The target is a CHASE3 domain-containing protein from Pseudomonadota.

Target sequence: MHLKAKLKIYYFTAIFSVFFAIAGFSYNTWRMEVTEDNNNIRTAAFEVIIVLAELEQVIYAAHYDQNESEGNPRVGWVKVGLASDLSALVGPEIENSMKKVTAEWSDASPYLTDRDTNVKPLIDSITEVRMKIKHVLKTLD

Starting minibinder: SEIEKELRITEKELKAWRRLYRSLQEQVKELKRIIRLKRRALRNTPRRNTQQRKKIKLILKVVIQRLQETQEETRAAKKEVKRLEAREKILKS

Co-folded model of the target and the binder:
Amino acid sequence: MHLKAKLKIYYFTAIFSVFFAIAGFSYNTWRMEVTEDNNNIRTAAFEVIIVLAELEQVIYAAHYDQNESEGNPRVGWVKVGLASDLSALVGPEIENSMKKVTAEWSDASPYLTDRDTNVKPLIDSITEVRMKIKHVLKTLD
Amino acid sequence: SEIEKELRITEKELKAWRRLYRSLQEQVKELKRIIRLKRRALRNTPRRNTQQRKKIKLILKVVIQRLQETQEETRAAKKEVKRLEAREKILKS
Repeated sequence: MHLKAKLKIYYFTAIFSVFFAIAGFSYNTWRMEVTEDNNNIRTAAFEVIIVLAELEQVIYAAHYDQNESEGNPRVGWVKVGLASDLSALVGPEIENSMKKVTAEWSDASPYLTDRDTNVKPLIDSITEVRMKIKHVLKTLD
Repeated sequence: SEIEKELRITEKELKAWRRLYRSLQEQVKELKRIIRLKRRALRNTPRRNTQQRKKIKLILKVVIQRLQETQEETRAAKKEVKRLEAREKILKS
């Protein structure tokens, strides 16, 4: 099977899922309900950190341990989606940074169990979001 | 021929949509598991602990919304699989 064709099929799949989420139901209904105060921002921020740590566990299990049961890419997709949703509650800078995590996850996830796959860009993108969240938390009251 | 080209394209698209459908079904299962865990945590949090209950409810609302969106995507993917299966049958006739 041609690697580029398989990658394009998975990338199309990921883009279509994100497009449906945006077009179907997403933006205005619950974002307006949760723009209330710093406590909501703080709660969402901590949850993004937790969900990203869980995503890292999926990555490490799949890539370094060759454990598809603990490193299930479908679980990884759920974590990326939840972190992205929650990041919108934290702020637009965090939400935008999650777009890079989503892109890097989409590129790496079909090949995570391959030890030759370069997971560093994905891990670095997660670290960047975590650092930005820590900055946001320090600037809250 | 043109019919053979259309069949090859249809078969590639069908394979991709079936993979998406299966992936979305598994994602739905995981989201439901998370919701069950968060609902249990809420039941186990005393009503007087209003801040912790508020935190769990916020997270639960986000997960439920993601579940609903993923279920919609699953239904759309199923419809697309059915459409392509019908197209494939026509092209093979």

Every structure and binding outcome described here comes from computation, and none from measurement.

## Mutant 1

The thing to know about the binder replacement Ala76→Thr is that it leaves the predicted interaction with the target about the same. Neither side chain makes a lasting target contact from this position in the binder's second helix. The starting design remains the baseline, the best design so far.

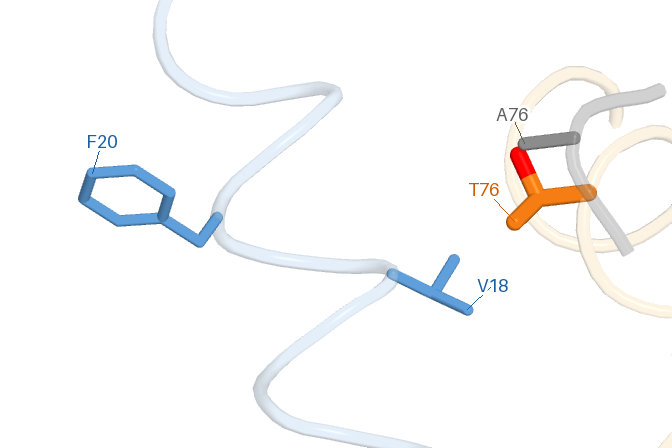
Ala76→Thr is shown with target Val18 and Phe20, with the old side chain gray, the new one orange and target residues blue. Throughout, dashed lines are the polar contacts of just the one model drawn; some don't hold up in repeat predictions, and the text doesn't count them.

## Mutant 2

With Ala16→Met, Glu30→Arg and Leu58→Glu, predicted binding drops sharply. The binder adopts a different pose, with Met16 against target Phe46. Position 30 leaves target Val75 and Val78 for Gln57, Tyr60, Ala61 and a salt bridge to Glu70. Leu58 had rested on target Val34, Asn40 and Thr43, but Glu58 finds no steady partner, perhaps because a charge suits that patch poorly. The baseline stands.

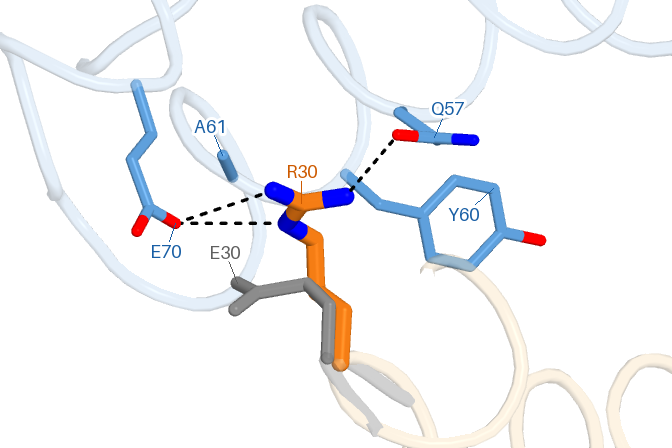
Glu30→Arg is shown with target Gln57, Tyr60, Ala61 and Glu70, the old binder laid onto the new pose.

## Mutant 3

Modelling Lys38→Ala, Glu72→His and Glu73→Leu suggests much poorer binding. No reliable pose emerges. In the baseline, Glu72 has no steady contact and Glu73 only grazes target Val18, whereas Lys38 forms a salt bridge with target Glu47. Losing that charge pair is a plausible cause, though it is not tested alone. The mutant is dropped.

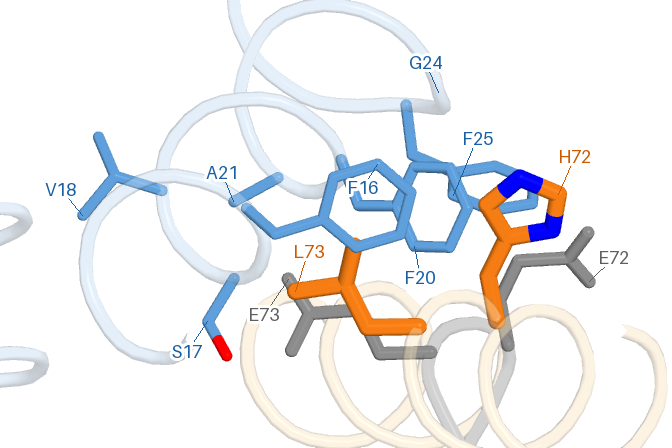
Glu73→Leu and Glu72→His are laid onto the baseline pose near target Phe16, Ser17, Val18 and Phe20.

## Mutant 4

Together, Ile9→Glu, Gln27→Met and Glu72→Ala make the binder stickier toward the target in the prediction. Positions 9 and 72 lack steady contacts before and after. Met27, in the first helix, lies against target Arg74, Trp77 and Val78, just as glutamine did. Its nonpolar side chain may better suit the tryptophan and valine, but the credit belongs to the set, which becomes the baseline.

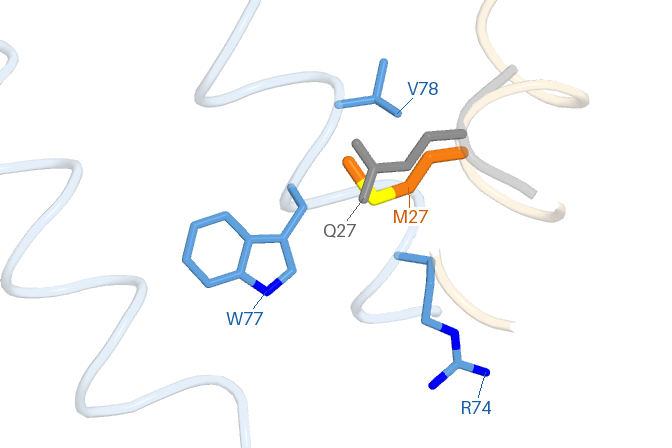
Gln27→Met is shown with target Arg74, Trp77 and Val78.

## Mutant 5

With Gln51→Thr, Leu58→Ser and Arg66→Gln in place, the target is predicted to be engaged far worse than by the baseline. The binder cannot be placed with confidence. Gln51 only brushed target Asn39, but Leu58 covered target Asn40 and Thr43. Arg66 lay against target Gly81 and Leu82, hydrogen-bonding to the Gly81 backbone and pairing with Asp85. Serine offers less bulk and glutamine no charge, so either could matter. Nothing is kept.

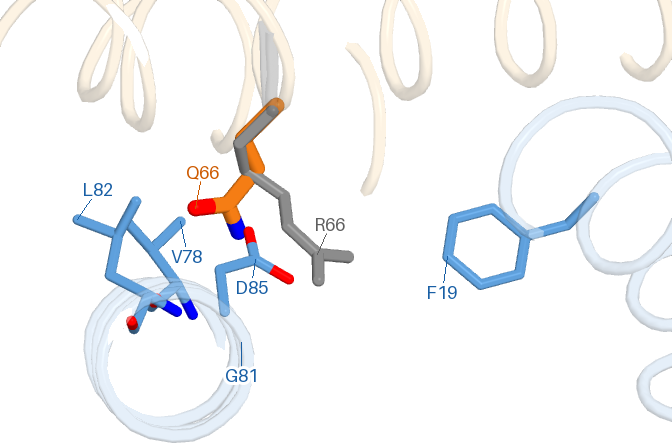
Arg66→Gln is laid onto the baseline pose near target Gly81, Leu82 and Asp85.

## Mutant 6

Engineered into the baseline, Glu13→Asp greatly loosens predicted binding. No dependable pose remains, yet Glu13 had no steady target contact, so the contacts do not explain the result. Aspartate is generally less favorable in a helix, which might contribute. Glu13 stays.

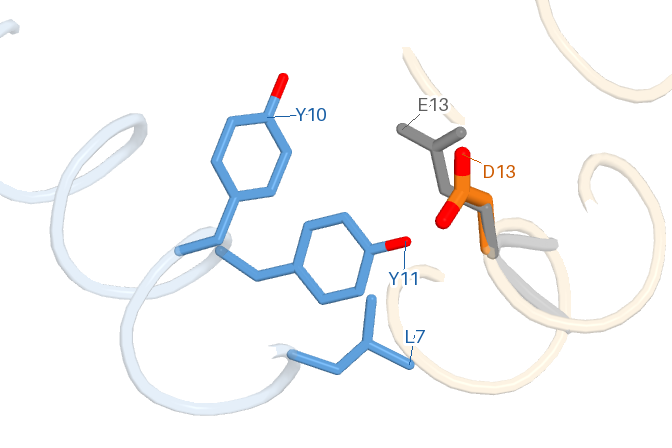
Glu13→Asp is laid onto the baseline pose near target Leu7, Tyr10 and Tyr11.

## Mutant 7

Ser23→Gly leaves the computed interaction essentially unchanged. Serine rests against target Arg74, while glycine, having no side chain, hardly reaches it. The serine contact apparently contributes little, and the baseline is retained.

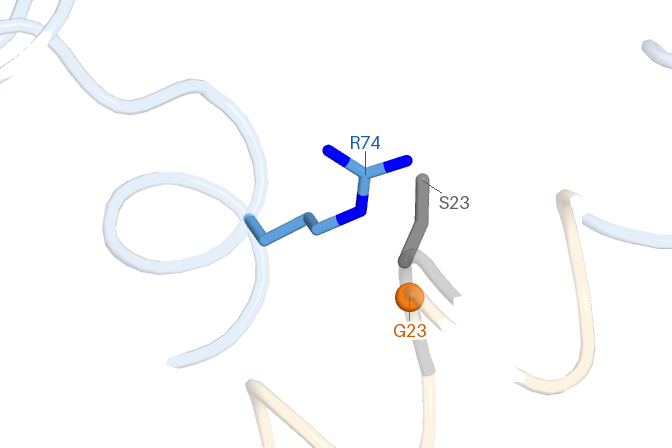
Ser23→Gly is shown with target Arg74.

## Mutant 8

For Glu13→Ile, Arg66→Glu and Glu69→Asp, predicted binding falls steeply. The model finds no convincing pose. Glu13 had no steady partner and Glu69 only skimmed target Ala23. Reversing the charge at 66 would turn the salt bridge with target Asp85 into repulsion, although position 13 has already proved sensitive by itself. All three are discarded.

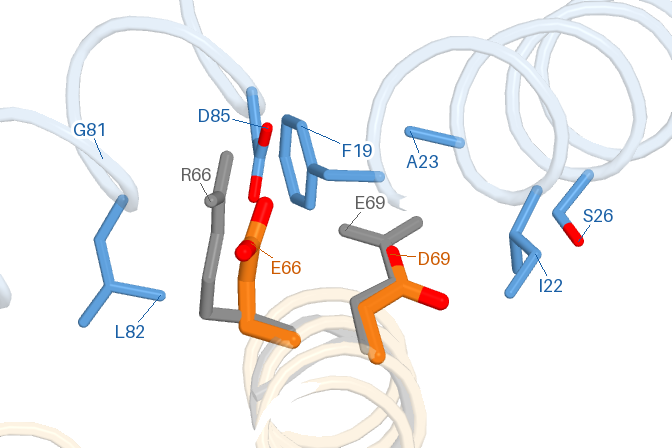
Arg66→Glu and Glu69→Asp are laid onto the baseline pose near target Ala23, Gly81, Leu82 and Asp85.

## Mutant 9

Modelling Glu30→Lys, Gln65→Asn and Glu73→Val points to far weaker binding. The pose becomes uncertain. In the baseline, Glu30 lies across target Val75 and Val78 and pairs with Lys79, Gln65 touches target Trp30, and Glu73 has no steady contact. Lysine at 30 would face a like charge, as arginine would have in mutant 2, though neither is tested alone. The baseline holds.

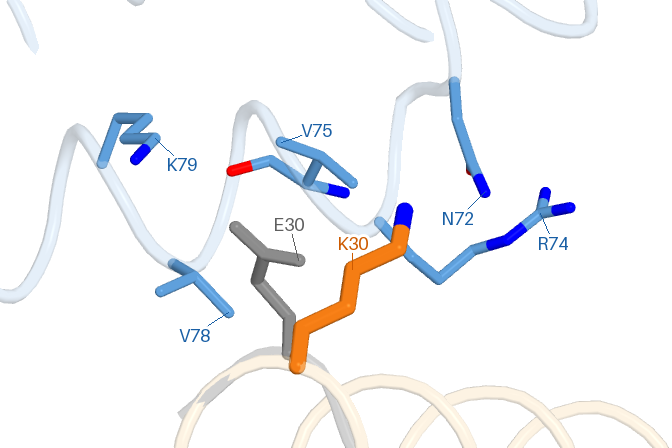
Glu30→Lys is laid onto the baseline pose near target Arg74, Val75, Val78 and Lys79.

## Mutant 10

Trp17→Phe renders the binder stickier in the prediction. Tryptophan made no steady contact, but phenylalanine settles against target Ile9 and Phe12, suggesting that the smaller ring fits this hydrophobic surface better. The pose shifts: binder Lys12 reaches target His2 and binder Glu13 pairs with target Lys8, while binder Leu58 leaves target Thr43. This is the new baseline.

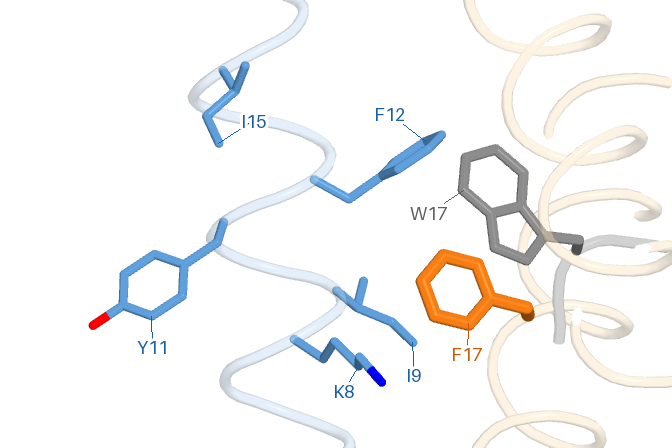
Trp17→Phe is shown with target Lys8, Ile9 and Phe12.

## Mutant 11

With Glu13→Phe, Phe17→Trp and Leu58→Phe, predicted engagement is far worse than for the baseline. No trustworthy pose is found. The replacements remove the charge that paired with target Lys8, undo the preceding gain at target Ile9 and Phe12, and put a rigid ring where leucine met target Trp30 and Asn40. Their effects cannot be separated, and none is kept.

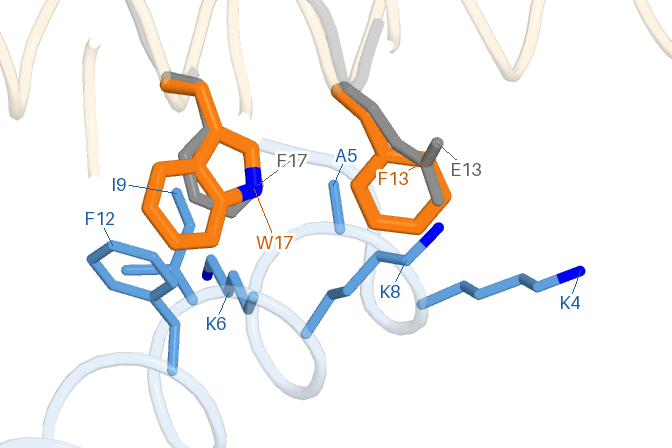
Phe17→Trp and Glu13→Phe are laid onto the baseline pose near target Lys8, Ile9 and Phe12.

## Mutant 12

Introduced together, Glu26→Met, Ile34→Asp and Gln65→Met loosen predicted binding. Met26 still touches target Arg74 but cannot form glutamate's salt bridge. Asp34 brings a charge near target Leu82, where isoleucine grazed Val78, Lys79 and Leu82. Met65 adds target Trp30 to its Tyr27 contact and binder Leu58 gains partners, but contacts with target Met1, His2 and Ile9 disappear. The losses apparently outweigh the added packing, and the baseline stays.

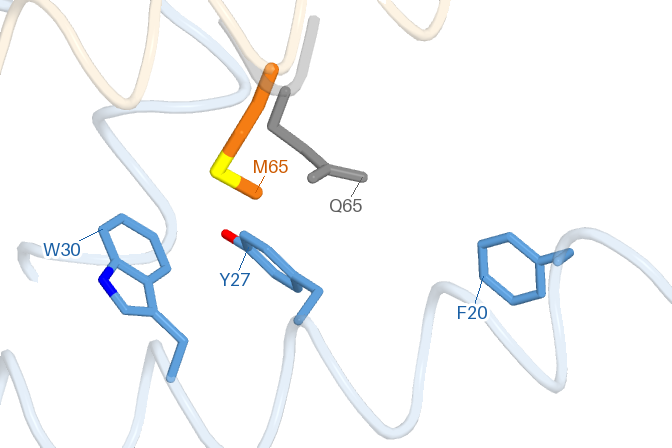
Gln65→Met is shown with target Phe20, Tyr27 and Trp30.

## Mutant 13

The combination Glu13→Gln, Leu31→Gln and Lys61→Gly greatly weakens the predicted interaction. No credible pose survives. Gln13 cannot form the salt bridge with target Lys8, Gln31 puts a polar amide where leucine met target Val78 and Leu82, and Gly61 removes a side chain from target Tyr27 and Trp30. Any of these could be responsible, and the mutant is set aside.

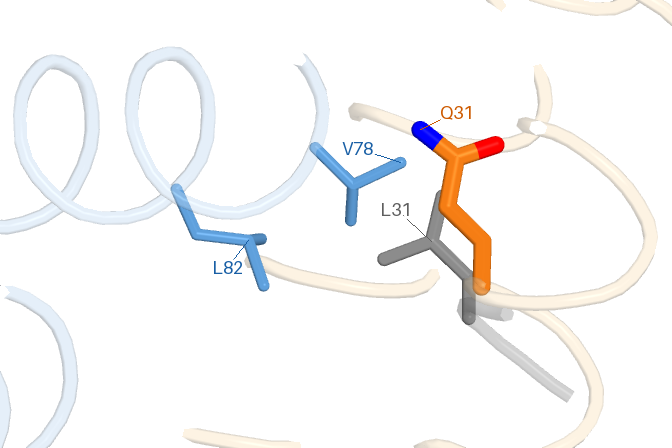
Leu31→Gln is shown with target Val78 and Leu82.

## Mutant 14

With Gln68→Ile, Glu69→Val and Ala76→Val, computed binding goes far down. Gln68 had grazed target Phe20, Glu69 had rested on it, and Ala76 had met target Phe12 and Phe16. In the shifted pose none of the new residues holds a contact, and binder Glu13 loses its salt bridge with target Lys8. Three β-branched side chains may sit poorly in the second helix, however hydrophobic they are. The baseline is unchanged.

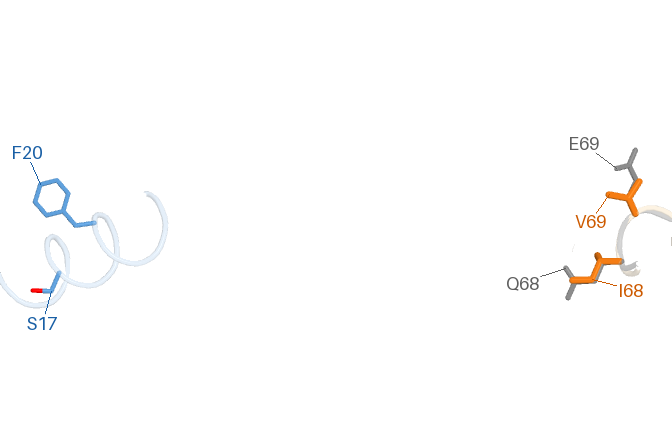
Glu69→Val and Gln68→Ile are shown with target Ser17 and Phe20.

## Mutant 15

Modelling Ser23→Asp, Lys55→Asn and Glu69→Gln suggests better binding. Asp23 adds a salt bridge to target Arg74. Asn55 keeps lysine's contact with target Thr43 and hydrogen-bonds to both it and Asn39, while Gln69 lets go of target Phe20. As the pose shifts, binder Glu26 hydrogen-bonds to target Asn72 and binder Leu58 regains target Val34 and Thr43, though contacts with target His2 and Lys8 are lost. The new polar pairings plausibly drive the gain, and all three replacements enter the baseline.

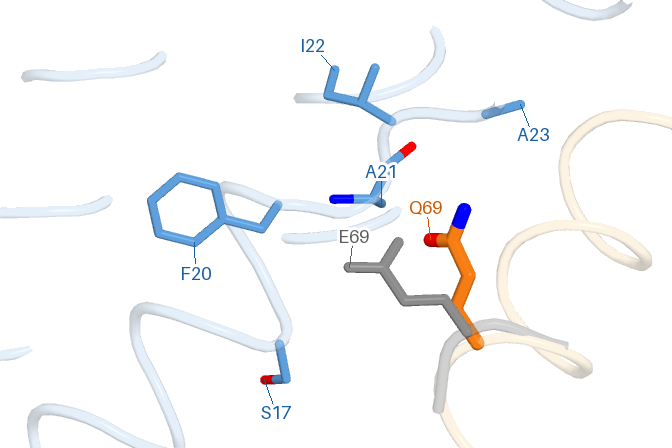
Glu69→Gln is shown with target Ser17, Phe20 and Ala23.

## Mutant 16

Phe17→Pro, Leu20→Val and Glu30→Pro make the binder less sticky in the model. Position 17 has no steady contact in this baseline or the mutant. Val20 loses leucine's contact with target Tyr10, and Pro30 keeps target Val78 but gives up Val75 and the Lys79 salt bridge. The pose shifts, breaking the hydrogen bond to target Asn72. Two prolines probably also strain the first helix. The baseline is kept.

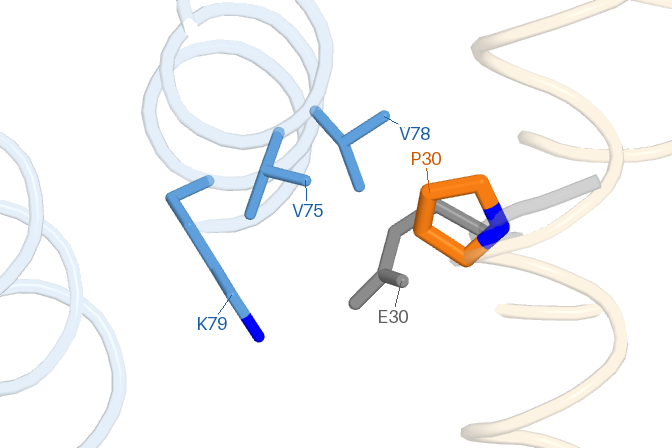
Glu30→Pro is shown with target Val75, Val78 and Lys79.

## Mutant 17

With Glu9→Asp, Lys61→Ala and Gln65→Arg in place, predicted engagement is about as good as the baseline's. Position 9 still has no steady contact. Ala61 only skims target Trp30, where lysine rested, while Arg65 firms up a faint contact with target Tyr27. A pose shift brings binder Phe17 and Leu20 to target Phe12 and restores the salt bridge to target Lys8. Gains and losses seem to balance, so the baseline stays.

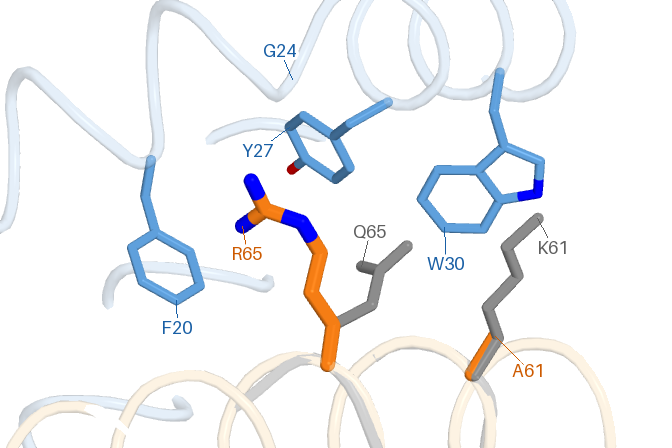
Gln65→Arg and Lys61→Ala are shown with target Tyr27 and Trp30.

## What the predictions favor

The best design is mutant 15, carrying Ile9→Glu, Trp17→Phe, Ser23→Asp, Gln27→Met, Lys55→Asn, Glu69→Gln and Glu72→Ala. Its interface is confidently modelled, and its predicted binding is far better than that of the start.

Final sequence: SEIEKELRETEKELKAFRRLYRDLQEMVKELKRIIRLKRRALRNTPRRNTQQRKNIKLILKVVIQRLQQTQAETRAAKKEVKRLEAREKILKS

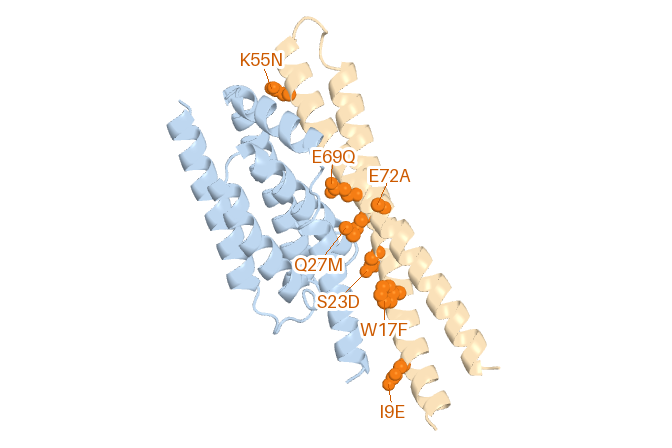
The final complex is shown with the target pale blue, the binder pale orange and side chains that differ from the start as orange spheres.

On the binder's first helix, the predictions favor acidic residues at 23 and 26 for target Arg74, and at 30 for target Lys79. Beside them, nonpolar Met27 and Leu31 cover target Trp77, Val78 and Leu82, and Lys38 pairs with target Glu47. Glu13 and phenylalanine at 17 are also preferred, although the final contacts do not readily explain why.

On the second helix, they favor a hydrogen-bonding amide at 55 for target Asn39 and Thr43, and leucine at 58 against target Trp30, Val34, Asn40 and Thr43. Binder Ile59, Val62 and Val63, never varied, supply further packing, and Arg66 provides the positive charge for target Asp85.

The predictions disfavor a positive charge at binder position 30, loss of charge at 26, 38 or 66, polar residues at 31 or 58, and prolines or clustered β-branched residues in the helices. Most of these preferences are inferred from mutants with several replacements, so they are firmer for the combinations than for any single position.